# Fitting a small binder to a capsid protein

How can one small protein cover greasy side chains while also satisfying the polar groups beside them? That is the problem at this site on a capsid protein, where leucines on helices lie near side-chain amides, charges and exposed backbone. The binder is a 63-residue miniprotein. Every structure and binding outcome here is computed, and none is measured.

Target sequence: MEILNPQAELTNALLHVLPLLGVDTYFYLPQEAVEYPFIVVGEQLATGTYTKERPIVSLKQVIHVYALADELPYIQRLVKLIEATVFNLQKTENFNWVNTLDEDVLLMDDSTKDQLWHAAITFSCNSN

Starting binder: METYLEYFIVELGKADEEEGKRVAEEIIEENKDRLVEVKSFLVFENIDGDIIVLINLELKKPQ

Here is the predicted structure of the unmutated complex.
Amino acid sequence: MEILNPQAELTNALLHVLPLLGVDTYFYLPQEAVEYPFIVVGEQLATGTYTKERPIVSLKQVIHVYALADELPYIQRLVKLIEATVFNLQKTENFNWVNTLDEDVLLMDDSTKDQLWHAAITFSCNSN
Amino acid sequence: METYLEYFIVELGKADEEEGKRVAEEIIEENKDRLVEVKSFLVFENIDGDIIVLINLELKKPQ
Repeated sequence: MEILNPQAELTNALLHVLPLLGVDTYFYLPQEAVEYPFIVVGEQLATGTYTKERPIVSLKQVIHVYALADELPYIQRLVKLIEATVFNLQKTENFNWVNTLDEDVLLMDDSTKDQLWHAAITFSCNSN
Repeated sequence: METYLEYFIVELGKADEEEGKRVAEEIIEENKDRLVEVKSFLVFENIDGDIIVLINLELKKPQ
């Protein structure tokens, strides 16, 4: 009997579906130069309510998007596509999911010589 | 009366949204005998210009 892991299923599903947007998707911030724009499946905070048969979890999932300063229309569209895609992700192998948008934040990071757009999108993801 | 969700992902290369919608309709038709509800679907053009179809169907369990 295999132990079910809803957190891992959600992470793996995000890593599978987000590349469909045509943008490279990473589990952690890349340490080498990569092509912009790109997506990072970021922080995940889990809380759980047990049943006898399977774990039930509530997750806060953060998705990050990075783009060059001249890519504003692309990152704006990409954020909306991510939101729609995550909302539509209602099934993983062993769990059903209800995902809702908590917030999105789009910031220009101009504190370095390279200016970047950085979007942070937070979802509430609930398994059943 | 048990049901479950099934999730379909289809990537279409050079297509338009009407072709994506037609593919979604074909998936729904292929499952019509077991179909309880189309829970959601999404047809969109990704950044590369490819059409993506994502569909959730609520289906009757086989019995």

Each trial edits the working design, meaning the best binder so far. Residues belong to the binder unless identified as the target's.

## The strands facing target N88 and Q90

On the first strand, L5 rests against target Q90, K91 and N96, with a backbone hydrogen bond to that lysine. On the second, S40 hydrogen-bonds to target N88 and Q90, while loop residue A15 has no lasting contact. Are L5→Y, A15→G and S40→A together predicted to strengthen or weaken binding? To weaken it greatly, leaving no reliable bound arrangement. Losing the serine hydroxyl may contribute, but the edits cannot be separated.

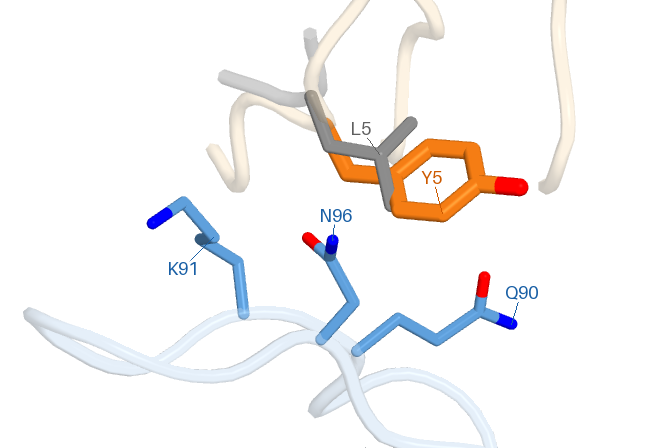
L5→Y beside target Q90, K91 and N96, with the old side chain gray, the new one orange and target residues blue. The close-ups each come from a single predicted structure, whose polar contacts are dashed; only those that persist from model to model count as bonds in the text.

Is L5→Y a predicted improvement when joined instead by N31→Y in the helix and V43→I on the second strand, where neither old residue steadily meets the target? No, it is a long step backward, again without a dependable pose. The shared tyrosine is a suspect, though neither trial tests it alone.

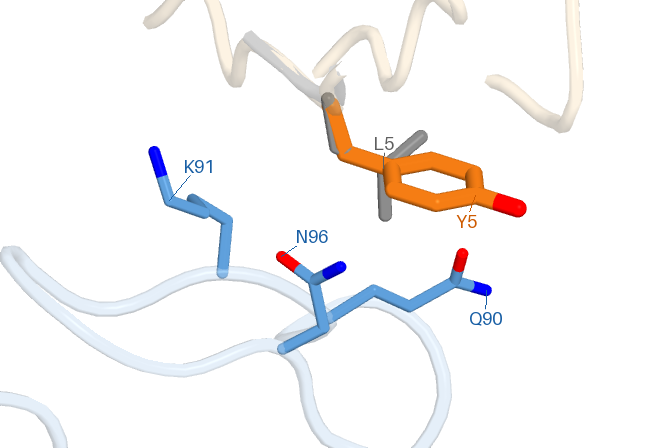
L5→Y, overlaid on the earlier pose, near target Q90, K91 and N96.

Near S40 on the second strand, L42 lies against target A84 and N88. Do S40→D and L42→Q improve complementarity? No, predicted binding worsens sharply, and the binder's placement becomes uncertain. Aspartate cannot donate a hydrogen bond as serine does, and glutamine makes a greasy contact polar, so either could be responsible.

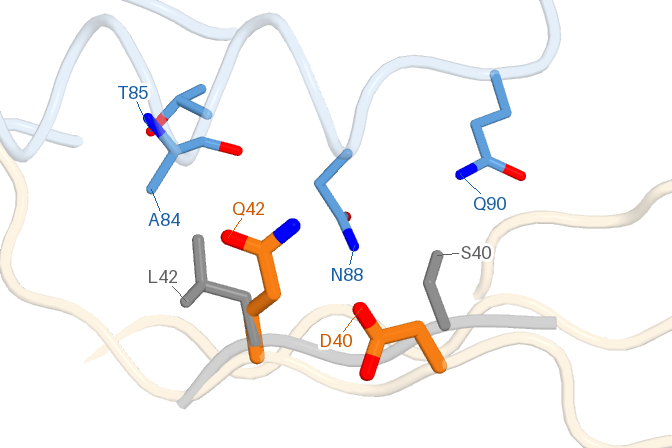
L42→Q and S40→D, overlaid on the earlier pose, with target A84, T85, N88 and Q90.

On the third strand, N56 hydrogen-bonds to the backbone of target N88 and touches target Q90. Does N56→Q leave binding unchanged? No, predicted binding goes down. The binder shifts, Q56 only grazes target E93, and L5 and E11 lose contacts, although V38 and K39 gain hydrogen bonds to target K91 and E93, respectively. The extra methylene probably carries the amide past its partner.

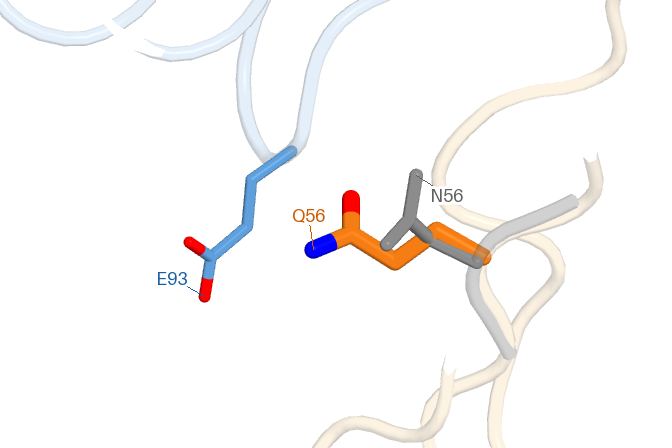
N56→Q near target E93, with the old binder overlaid on the new pose.

Its neighbor I55 only brushes target N88. What affinity change is expected from I55→V? A large decrease, with no trustworthy pose. So faint a contact does not explain the loss.

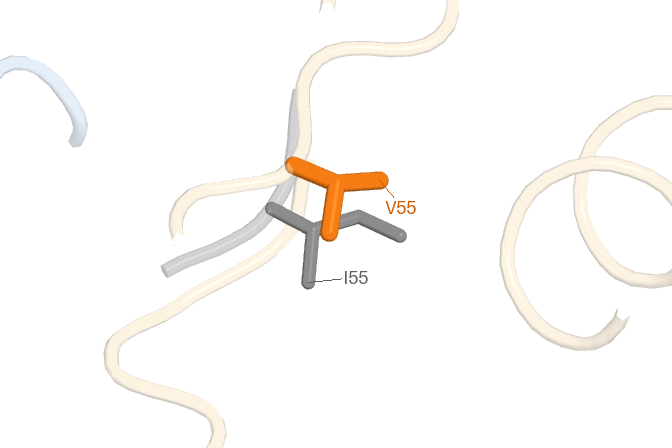
I55→V, with no target residue close enough to draw.

Loop residue I47 touches target V23 and shares a backbone-to-backbone hydrogen bond with target L21, while second-strand F41 skims target N88. Are F41→V and I47→E, together with N56→L, predicted to strengthen or weaken binding? To weaken it severely, with no clear docking position. Lost hydrophobic contact at 47 and the missing amide at 56 are both plausible causes.

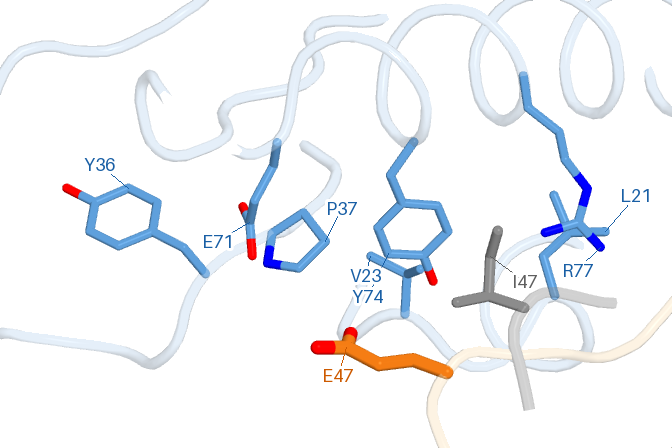
I47→E among target residues including L21, V23, Y74 and R77.

The working design is still the starting one, with L5 against target Q90, K91 and N96. Is L5→W an improvement? Yes, a predicted improvement, and it is carried forward. W5 keeps the backbone bond and the contacts with target Q90 and N96, though it no longer packs against target K91. Target N88 now meets Y7 instead of L42. The broad indole may cover the flat amides well, which suggests that aromatic bulk alone does not explain the tyrosine variants.

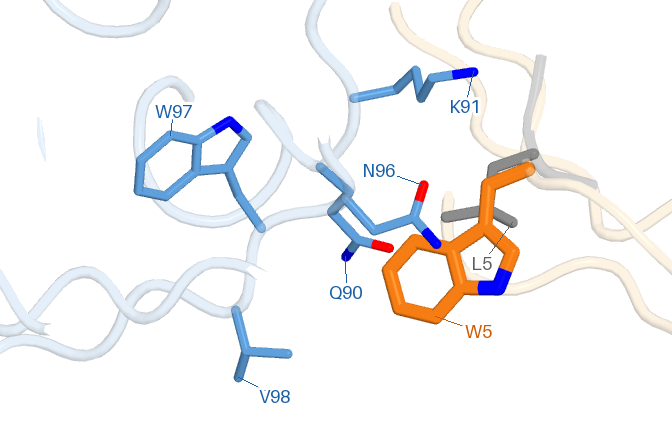
L5→W with target Q90, K91, N96, W97 and V98.

## The loop and sheet along the target's helices

In this working design, I47 touches target V23 and Y74 and keeps its backbone bond to target L21. Does I47→E alone improve complementarity? No, modelled binding is far worse, and no convincing complex forms. A carboxylate probably pays too much to shed water in this largely hydrophobic spot, even with target R77 nearby.

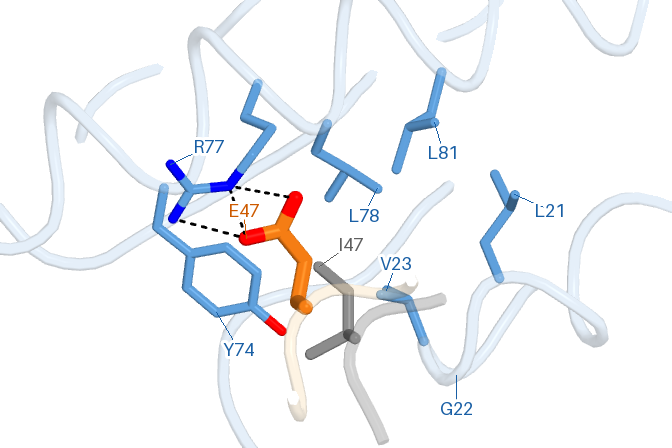
I47→E with target L21, V23, Y74, R77 and their neighbors.

W5 covers target Q90 and N96, F41 skims target N88, and second-strand E45 bonds through its backbone to target R77. Do W5→E, F41→M and E45→A leave binding unchanged? No, predicted binding falls steeply, and the pose is unresolved. Trading the indole for a small charged group may cost packing, but the other edits could share the blame.

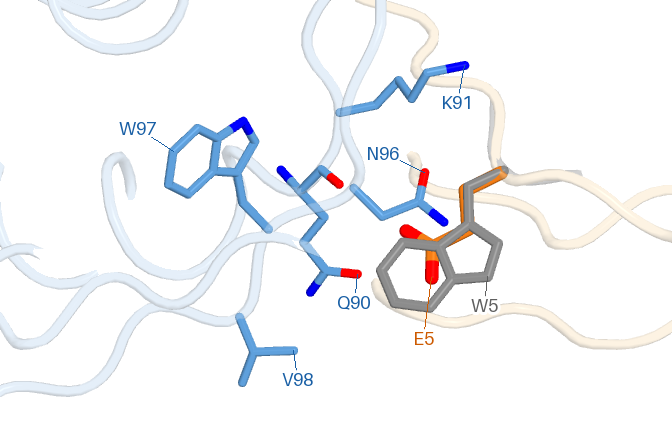
W5→E, overlaid on the earlier pose, near target Q90, K91 and N96.

First-strand Y4 has no stable target contact, while L42 sits against target A84. What is the expected affinity change for Y4→K with L42→Y? A large decrease, without a credible pose. Tyrosine may be too big to lie against the helix, although an effect of K4 cannot be excluded.

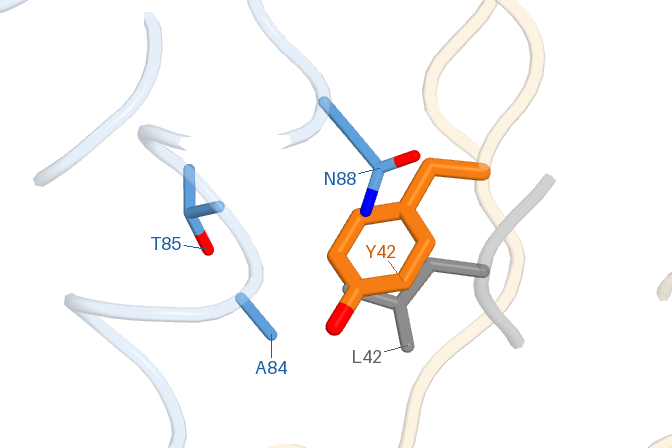
L42→Y facing target A84, T85 and N88.

First-strand E11 leans on target L20, and second-strand K39 just reaches target Q90. Are E11→T and K39→V predicted to strengthen or weaken binding? To weaken it greatly, leaving the placement in doubt. Both swap long, charged side chains for short, branched ones, but these modest contacts do not explain so large a loss.

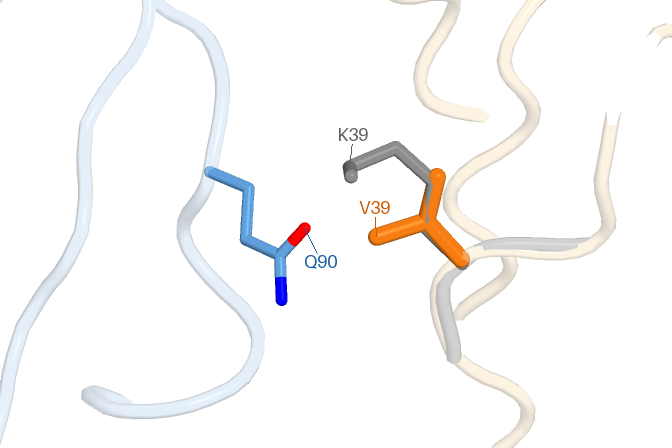
K39→V, overlaid on the earlier pose, near target Q90.

First-strand Y7 contacts target N88 and L89, E11 meets target L20, and N56 bonds to the backbone of target N88. Is the variant with Y7→A, E11→D and N56→L an improvement over the working design? No, it is predicted to be much poorer, with no settled pose. Leucine cannot make the asparagine's hydrogen bond, and the shorter residues at 7 and 11 may also lose packing.

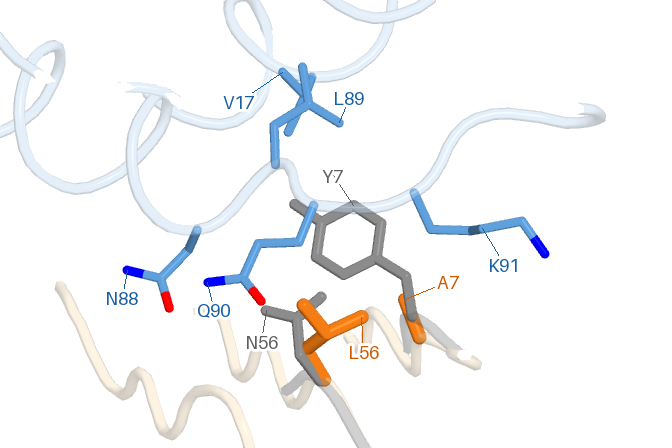
N56→L and Y7→A, overlaid on the earlier pose, near target V17, N88, L89 and Q90.

Second-strand F44 nestles against target L21 and L81. Does F44→M improve complementarity? Yes, predicted binding improves, and M44 joins W5 in the working design. Methionine keeps both leucine contacts. Elsewhere, L42 regains target N88, N46 adds a backbone bond to target R77, I47 trades target V23 for target L78, and I52 leaves target L20. A flexible side chain may fit between the leucines more easily than a rigid ring.

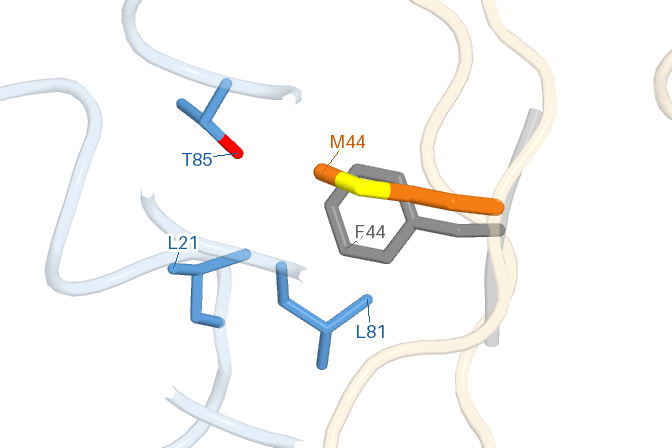
F44→M with target L21, L81 and T85.

E11 still touches target L20, and N56 still meets target N88 and Q90. Do E11→Y and N56→H leave binding unchanged? No, computed binding drops a long way, and the binder cannot be placed reliably. Histidine may miss the asparagine's bonding geometry, or tyrosine may crowd its surroundings.

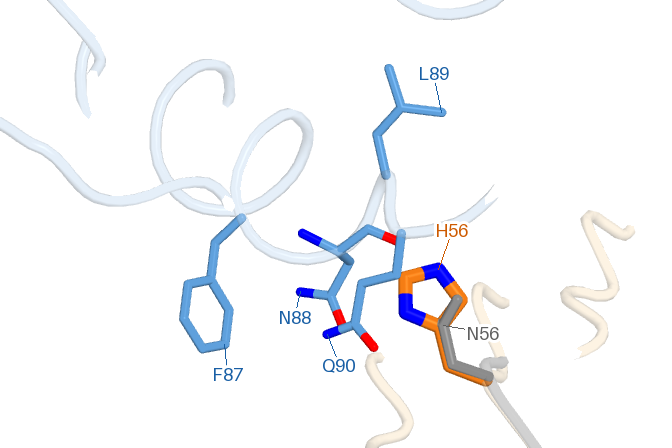
N56→H, overlaid on the earlier pose, with target F87, N88, L89 and Q90.

## Across the sheet, from target K91 to target G22

W5 lies against target Q90 and N96, and Y7 against target N88 and L89. What affinity change is expected from W5→L with Y7→E? An increase, so both enter the working design. The binder shifts: E7 touches and hydrogen-bonds to target H16, while L5 merely grazes target E93. E37 forms a salt bridge with target K91, and L42 and M44 reach target V17 and L20, respectively. These gains apparently outweigh the lost contacts of E11, S40 and L42 with target L20, N88 and A84. Since leucine earlier fared worse than tryptophan, E7 is the likelier driver, but it is not tested alone.

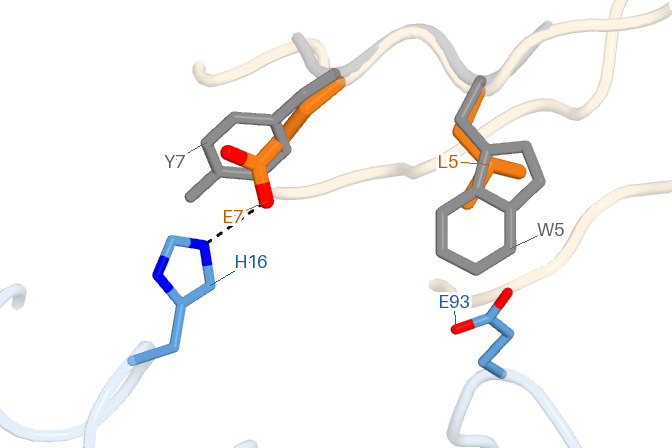
Y7→E and W5→L with target H16 and E93, the old binder overlaid on the new pose.

K39 now contacts target E93, and I47 lies among target Y74, R77 and L78. Are K39→V and I47→L predicted to strengthen or weaken binding? To weaken it. V39 still meets target E93, and L47 keeps the backbone bond but packs against target L78 and L81. The cost may come from the altered branching at 47, or from removing a positive charge beside a glutamate.

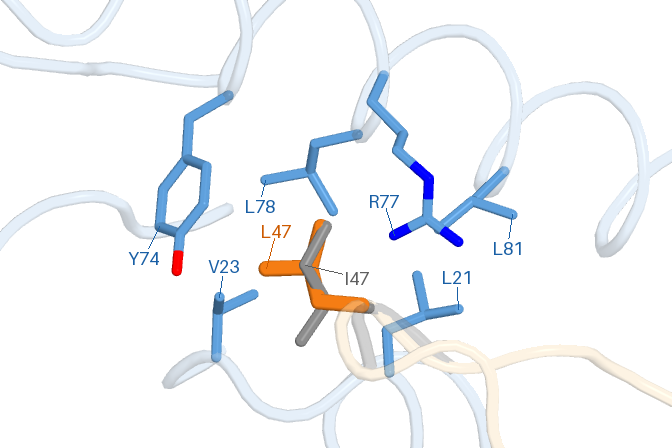
I47→L with target L21, V23, Y74, R77, L78 and L81.

L42 contacts target V17 and N88, while loop residue D48 lightly touches target R77. Is L42→S with D48→E an improvement? No, it is a major predicted step backward. S42 scarcely reaches target N88, and E48 finds no lasting partner. The lost leucine packing seems the likelier cause.

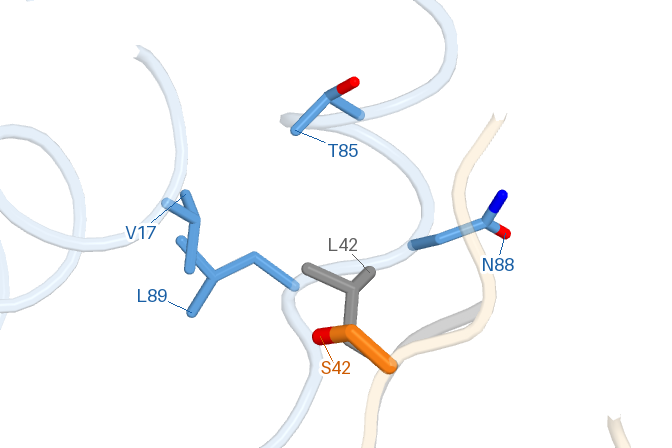
L42→S with target V17, T85, N88 and L89.

E7 holds its hydrogen bond to target H16. Does E7→P improve complementarity? No, predicted binding is about the same, and the working design keeps E7. In the variant's shifted pose, P7 rests on target K91, and L5 regains target Q90 and K91, including the backbone bond. The E37 salt bridge disappears, as do the contacts of L42 with target V17 and M44 with target L20. One set of interactions seems to offset the other.

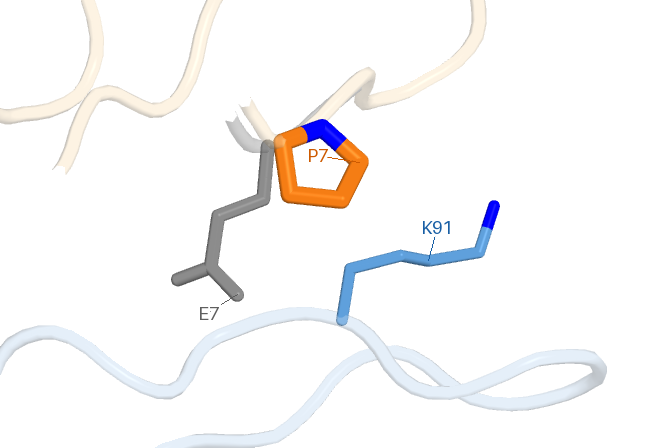
E7→P beside target K91, with the old binder overlaid on the new pose.

Third-strand L54 makes only glancing contact with target H16, V17 and L20, as D48 does with target R77, while E7 bonds to target H16. Do E7→P, D48→K and L54→F leave binding unchanged? No, predicted binding goes up, and all three are kept. The pose shifts with the same exchanges as for proline alone, but now K48 meets target G22 and F54 lies against target T85. Because proline alone is neutral, the gain probably depends on one or both of these added contacts.

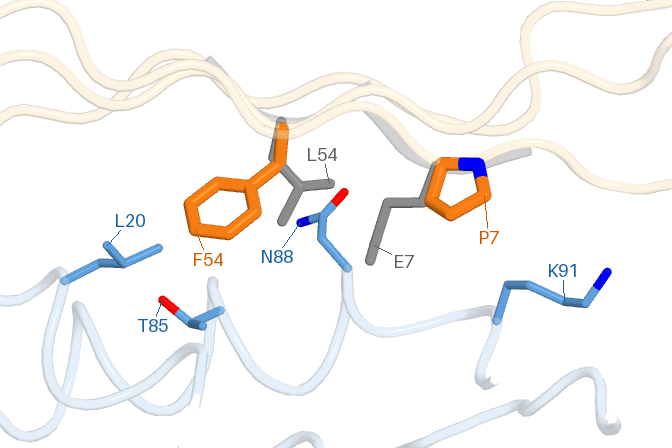
L54→F and E7→P with target L20, T85, N88 and K91, the old binder overlaid on the new pose.

## The interface as a whole

The best design carries Y7→P, F44→M, D48→K and L54→F, and is predicted to bind far better than the start, with a confidently modelled interface.

Final binder: METYLEPFIVELGKADEEEGKRVAEEIIEENKDRLVEVKSFLVMENIKGDIIVFINLELKKPQ

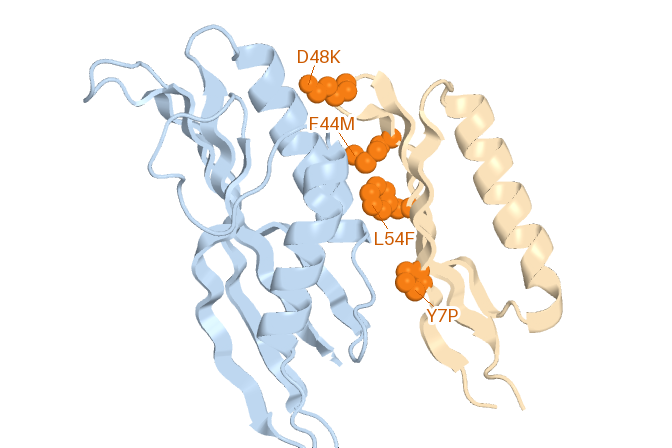
The final complex, with the target pale blue, the binder pale orange and side chains that differ from the start as orange spheres.

Against the target's helices, the predictions favor hydrophobic side chains of the right shape: leucine at 42 on target A84 and N88, flexible methionine at 44 on target L21 and L81, and isoleucine at 47 beside target Y74 and R77. At target N88 and Q90, they favor the short, neutral hydrogen-bonding groups of S40 and N56. Hydrogen bonds involving backbone link L5, E45, N46 and I47 to target K91, R77, L20 and L21, respectively.

Position 5 suits leucine or tryptophan, and position 7 takes glutamate or proline depending on the pose. With proline, the predictions favor adding F54 and K48 together.

The clearest things to avoid, each tested alone, are glutamate at 47, a longer amide at 56 and valine at 55. Combined edits also argue, less directly, against polar or much larger residues at 42 and against replacing S40 or E11.